# Design review: a nanobody against ComEA

The starting design was a 115-residue nanobody (VHH), modelled against competence protein ComEA from Gammaproteobacteria.

Target sequence, possibly a single domain: MIRTICLAALLTLGGMTAANDVASEPTVNINQADAATLAEALHGVGLARAEAIVRYREANGGFMTPEELANVSGIGLATVDRNQARIRVSDEE

Starting nanobody: EVQLVESGGGLVQAGESLRLSCAASGSTDSILTMGWYRQPPGKQREGVAAINRYGILSYAESVKGRFAISKANAKNTVYLQMNSLRPEDTAVYYCKVTTTTPFYWGQGTQVTVSS

Every structure and binding outcome here was computed rather than measured. Residues are numbered sequentially along each chain, not by an antibody scheme.

The nanobody sat on the target using its framework and all three CDR loops. Framework Y37 and G47, with A50 and S58 of CDR2, met the target loop around G61 to M64. In CDR1, L32 rested on target L77 and T33 on target T65, while N52 of CDR2 hydrogen-bonded to target E67. CDR3 covered target Y56, E68, N71 and L77.

## 1. T98→Y

Binder T98, in CDR3, lay against target E68 and hydrogen-bonded to target N71. The prediction placed T98→Y far below the starting design, which remained the current lead. No reliable bound pose emerged, probably because a tyrosine ring needed more room than this helical surface allowed.

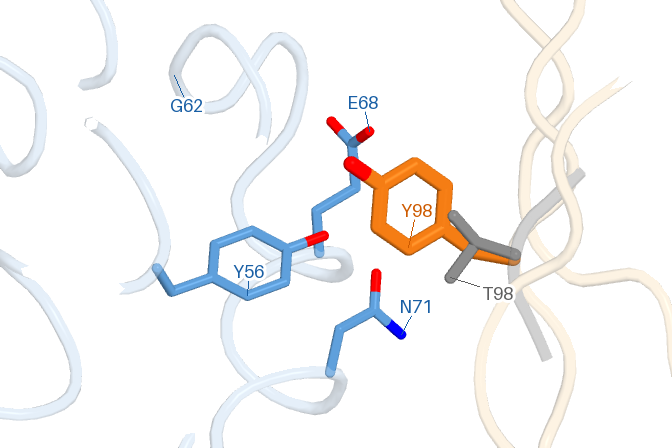
T98→Y laid onto the earlier design's pose, with the old side chain gray, the new one orange and target Y56, G62, E68 and N71 blue. Each close-up shows one of several predicted models, with close polar atoms joined by dashes; the text goes by what most predictions agree on, which may be fewer bonds.

## 2. T33→R + T98→S + F103→T

Binder T33 touched and hydrogen-bonded to target T65, T98 met target E68 and N71, and F103 lay on target Y56 and N71. With these three substitutions, predicted binding suffered badly, and the mutant was dropped. It could not be placed on the target with confidence. Added bulk at 33 or the lost ring at 103 may have mattered, but no substitution was isolated.

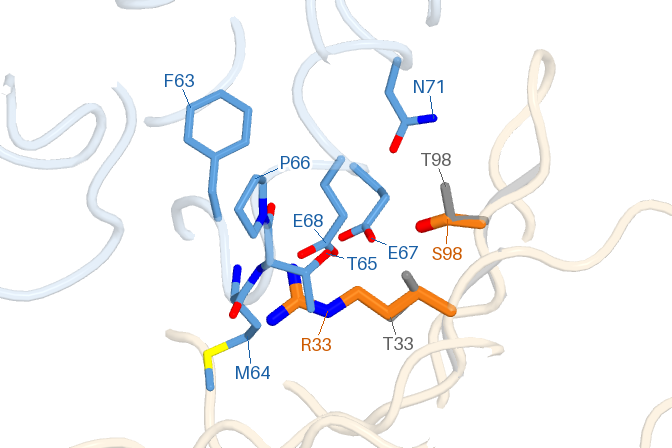
T33→R and T98→S laid onto the earlier design's pose, near target M64, T65, E67, E68 and N71.

## 3. T101→Q

Binder T101, in CDR3, had no lasting contact with the target. If tested, T101→Q was expected to come out ahead, and it became the current lead. Glutamine made no lasting contact either. Binder T33 traded its hydrogen bond to target T65 for packing on target E67, and T98 settled against target N71. The benefit may have been indirect, as these shifts did not clearly explain it.

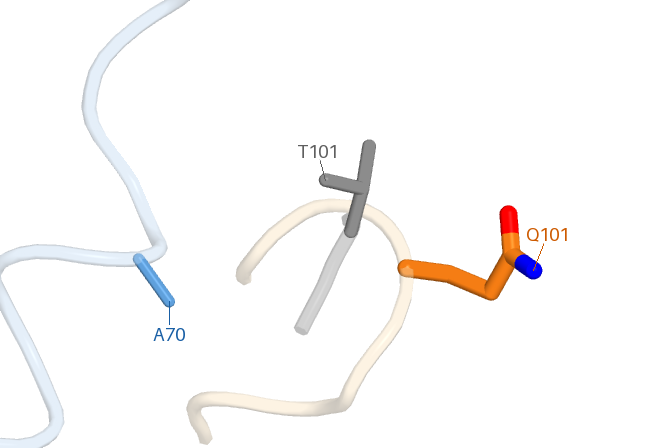
T101→Q beside target A70.

## 4. T33→Y + S58→M + F103→L

Binder T33 now touched target T65 and E67, S58 lay on target M64 and hydrogen-bonded to its backbone, and F103 covered target Y56 and N71. Predicted binding by this mutant trailed far behind the current lead, and no dependable pose was found. Crowding at 33, loss of the serine hydroxyl and loss of the aromatic ring were all plausible causes.

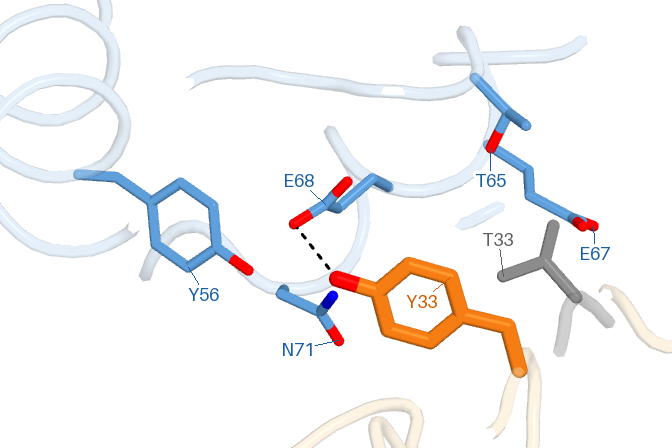
T33→Y with target Y56, T65, E67, E68 and N71.

## 5. T33→V + T99→Q + T100→E

Binder T33 rested on target T65 and E67, T99 had no steady partner, and T100 only grazed target L77. The calculation ranked this mutant above the current lead, and all three substitutions were carried forward.

V33 kept the packing on target T65. Binder Q99 made a backbone hydrogen bond to target N71, E100 lay on target L77 and bonded to its backbone, and Q101 bonded to the backbone of target I75. A better-anchored CDR3 was a likely reason, though the credit could not be divided.

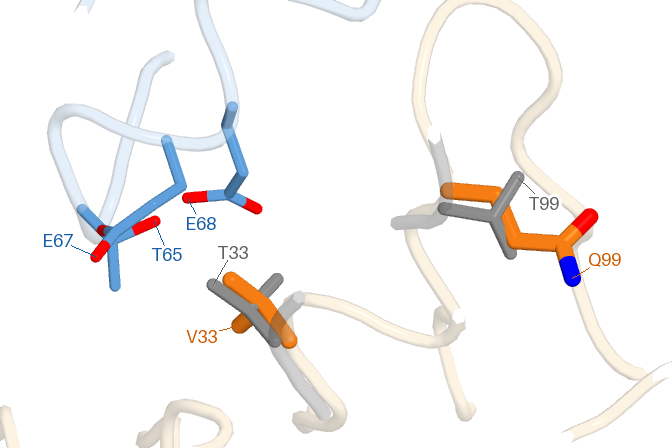
T33→V and T99→Q, shown with target T65, E67 and E68.

## 6. L32→V + N52→D + Y59→W

Binder L32 leaned on target L77, N52 hydrogen-bonded to target E67, and Y59 brushed target M64. Modelled binding suffered with this combination, which was set aside. V32 touched target E67 and L77, and W59 stayed peripheral. D52 put a negative charge beside target E67 in place of a hydrogen bond, making repulsion the most natural, though unproven, explanation.

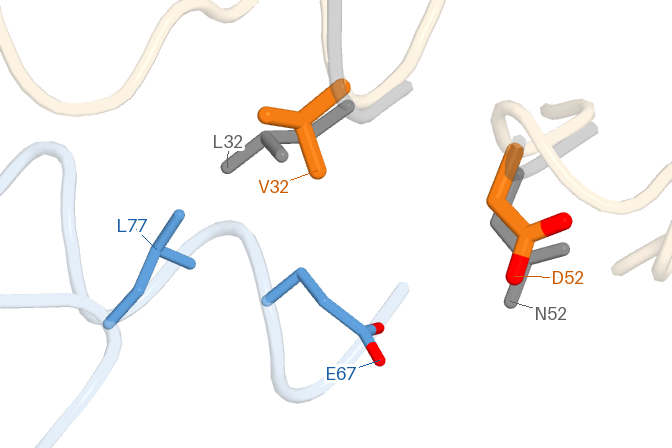
L32→V and N52→D near target E67 and L77.

## 7. T98→S

Binder T98 pressed against target E68 and N71 and hydrogen-bonded to the latter. T98→S was predicted to come out far ahead and became the current lead.

Serine kept the hydrogen bond while giving up the packing. Binder V33 gained contact with target E68, N52 with target E67, and Q101 formed a backbone hydrogen bond to target N71. Removing one methyl group probably let the surrounding loops seat more closely, consistent with tyrosine's poor result here.

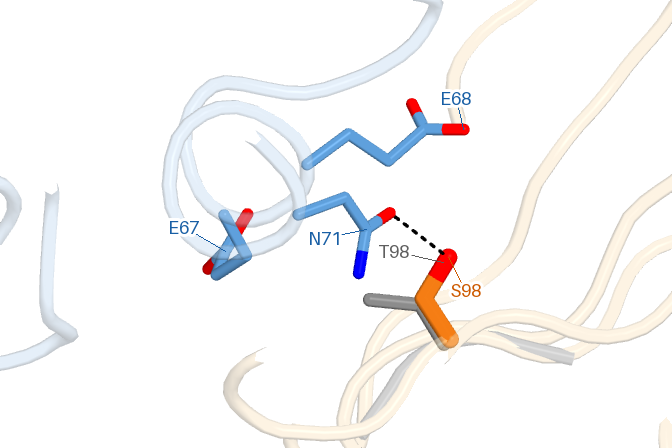
T98→S with target E67, E68 and N71.

## 8. Y59→Q

Binder Y59, in CDR2, made only glancing contact with target M64. Computed binding by the Y59→Q mutant resembled that of the current lead, which was retained. Glutamine was just as distant, suggesting that the ring had contributed little.

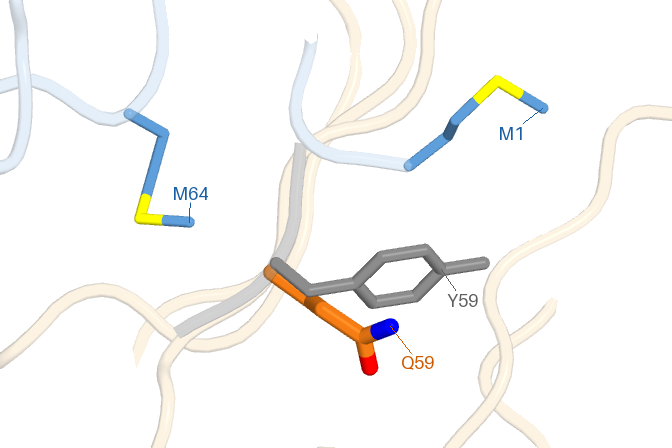
Y59→Q with target M1 and M64.

## 9. L32→I

Binder L32 made a hydrophobic contact with target L77. The model put L32→I level with the current lead, so leucine stayed. Isoleucine kept that contact and also touched target E67, apparently gaining little from a nonpolar group against an acidic residue.

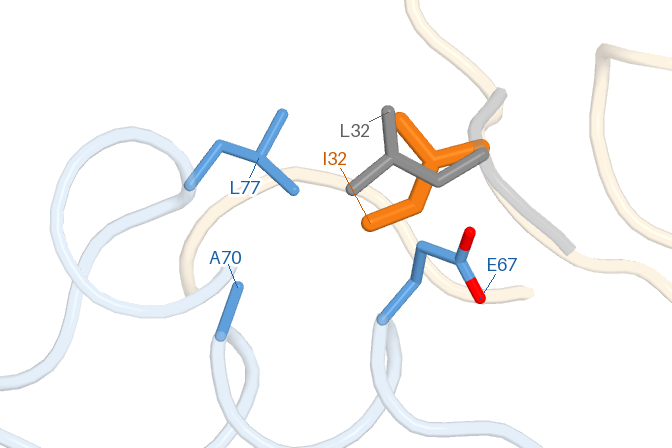
L32→I among target E67, A70 and L77.

## 10. V33→Y + S58→F + Q101→M

Binder V33 sat on target T65 and E68, S58 bonded to the backbone of target M64, and Q101 made backbone hydrogen bonds with target A70 and N71. Predicted binding fell sharply, and the mutant was discarded.

Both rings found new contacts: Y33 reached target E67 and N71, and F58 spread onto target T65, P66 and V89. However, the hydrogen bonds at 58 and 101 disappeared, as did those from binder Y37 to target G62 and binder P102 to target N71. The added bulk may have pushed the nanobody off its polar anchors.

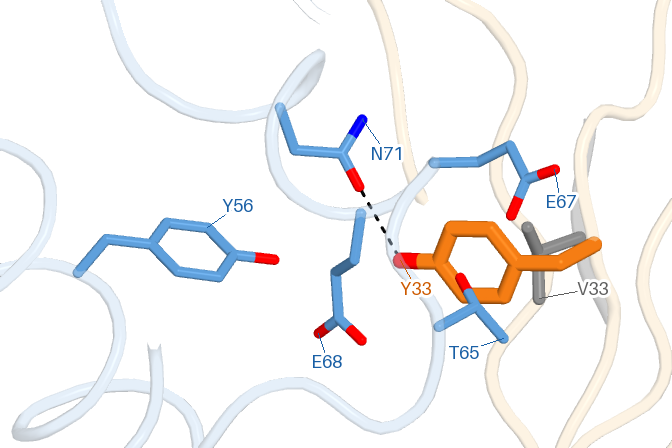
V33→Y with target Y56, T65, E67, E68 and N71.

## 11. F103→V

Binder F103, in CDR3, lay across target Y56, N60 and N71. F103→V was expected to finish far behind the current lead and was not kept. Valine reached only target N71. Binder E100 gained a backbone bond to that residue, but S98 and Q101 lost their hydrogen bonds. A short side chain probably could not span to target Y56 and support the loop.

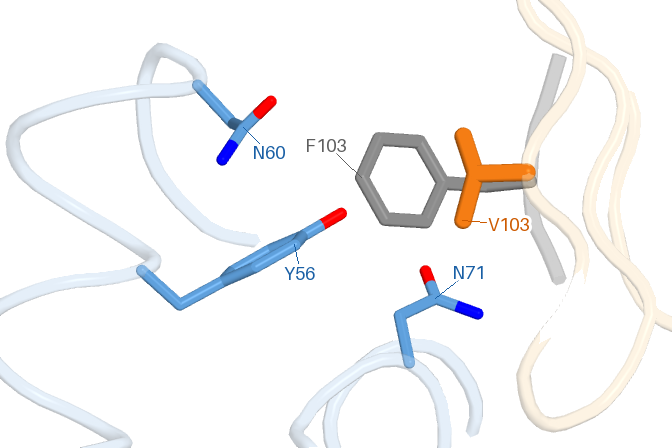
F103→V facing target Y56, N60 and N71.

## 12. Y59→L

Binder Y59 lay at the edge of the interface, skimming target M64. The Y59→L mutant resembled the current lead in predicted binding and was not adopted. Leucine also skimmed that methionine, and a new hydrogen bond from binder W105 to target N60 brought no evident benefit.

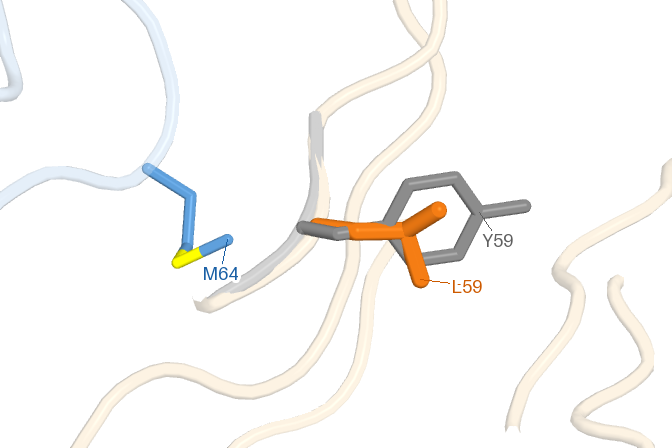
Y59→L beside target M64.

## 13. L32→I + Y59→L + F103→M

Binder L32 touched target L77, Y59 grazed target M64, and F103 covered target Y56, N60 and N71. The prediction placed this mutant level with the current lead, which stood. I32 and L59 behaved as they had alone. M103 lost target N60 but, unlike valine, still reached target Y56, suggesting that reach mattered more than aromaticity.

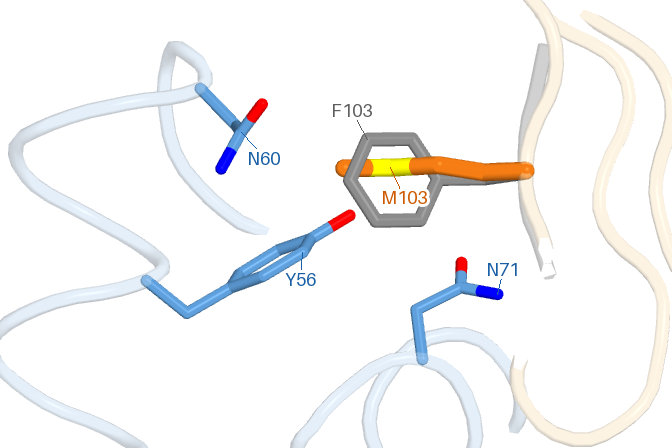
F103→M facing target Y56, N60 and N71.

## 14. E100→D

Binder E100 rested on target G76 and L77 and hydrogen-bonded to the L77 backbone. With E100→D, modelled binding was essentially unaffected, and glutamate was kept. Aspartate lost the glycine contact but preserved both interactions with target L77. Either carboxylate could plausibly accept a bond from a backbone NH exposed at the start of that helix.

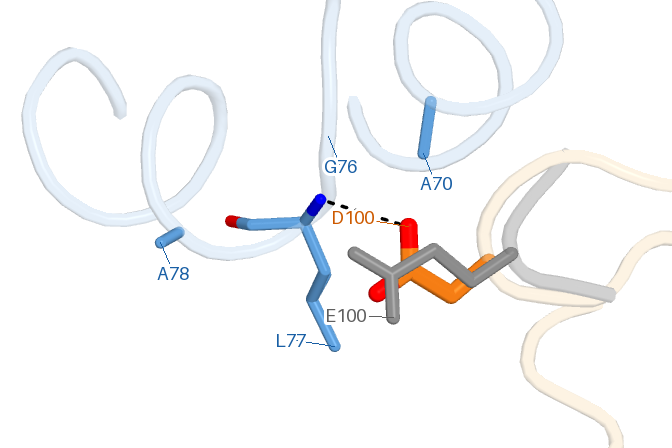
E100→D near target A70, G76, L77 and A78.

## 15. S98→Y + E100→W + P102→I

Binder S98 and the backbone of P102 both bonded to target N71, while E100 held the backbone of target L77. This mutant was predicted to land far behind the current lead, and it had no credible bound pose. Tyrosine at 98 had done likewise alone and may have sufficed, although the lost carboxylate and proline could have contributed.

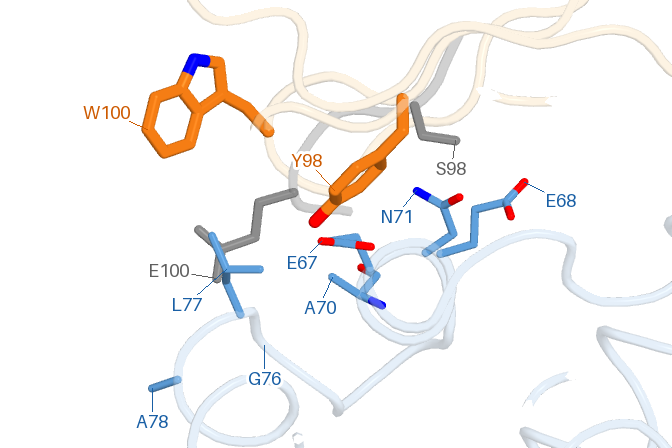
S98→Y and E100→W laid onto the earlier design's pose, near target E68, N71, G76 and L77.

## 16. E100→H

Binder E100 linked CDR3 to target G76 and L77 through packing and a hydrogen bond. Computed binding by the E100→H mutant trailed that of the current lead, so it was rejected. Histidine added contact with target A70 and a backbone bond to target N71, but lost the bond to target L77. Binder Q101 and P102 also lost their backbone bonds, suggesting that the ring had displaced the loop.

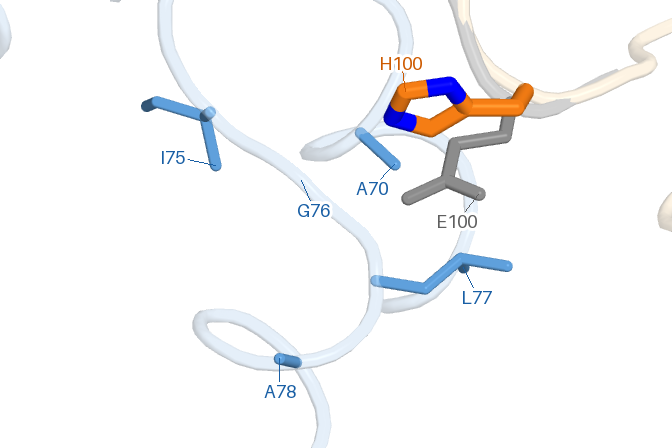
E100→H near target A70, I75, G76, L77 and A78.

## 17. K96→S

Binder K96, at the base of CDR3, formed a salt bridge with target E68 and a hydrogen bond to target Y56. The model ranked K96→S far below the current lead, and lysine stayed. Serine made no steady contact, and binder Q99 lost its bond to target N71. Target E68 was probably left at the interface without a compensating charge.

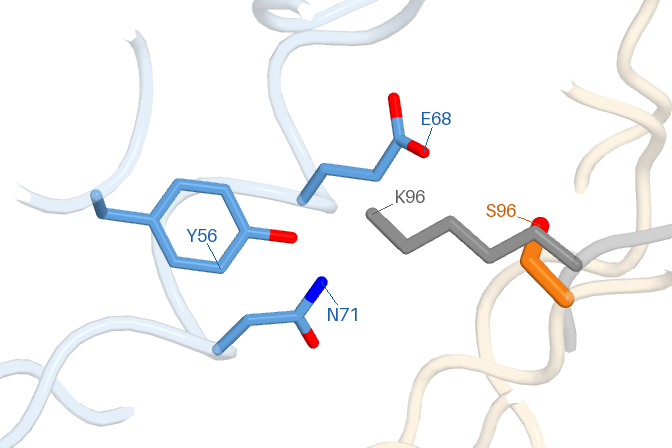
K96→S with target Y56, E68 and N71.

## The final design

The best design was the mutant from section 7, carrying T33→V + T98→S + T99→Q + T100→E + T101→Q. It was predicted to bind far better than the start, with a confidently modelled interface.

Final nanobody: EVQLVESGGGLVQAGESLRLSCAASGSTDSILVMGWYRQPPGKQREGVAAINRYGILSYAESVKGRFAISKANAKNTVYLQMNSLRPEDTAVYYCKVSQEQPFYWGQGTQVTVSS

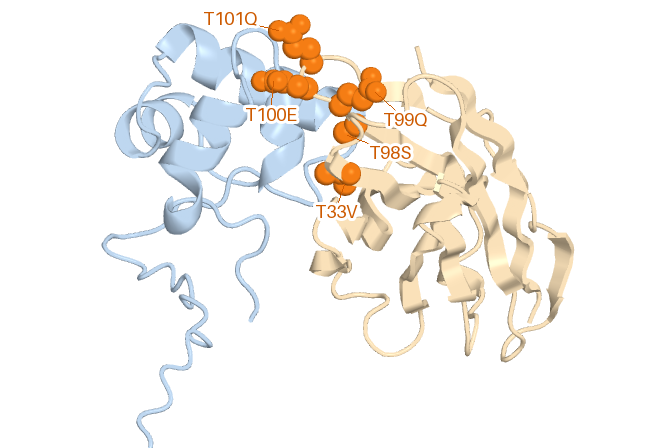
The final complex, with the target pale blue, the binder pale orange and side chains that differ from the start as orange spheres.

## What the target wanted

The predictions favored a CDR3 fitted closely around target N71 and hydrogen-bonded to it through binder S98 and the backbone of residues 99, 101 and 102. They favored lysine at binder position 96 for target E68, small serine at 98, either acid at 100 for the target L77 backbone, and phenylalanine or methionine at 103 to reach target Y56. Glutamine at 101 helped, for unclear reasons.

Outside CDR3, the better models had leucine or isoleucine at binder position 32, compact valine at 33, neutral N52 beside target E67, and small, polar S58 against target M64. Binder Y37, G47 and A50 held the neighbouring target loop but were never varied. Position 59 was tolerant.

The predictions argued against tyrosine at 98, histidine at 100, and short side chains at 96 or 103. Bulk at 33 or 58 and an acid at 52 also looked unfavorable, though only in combinations. Extra packing did not appear to repay the loss of the hydrogen bonds that positioned CDR3.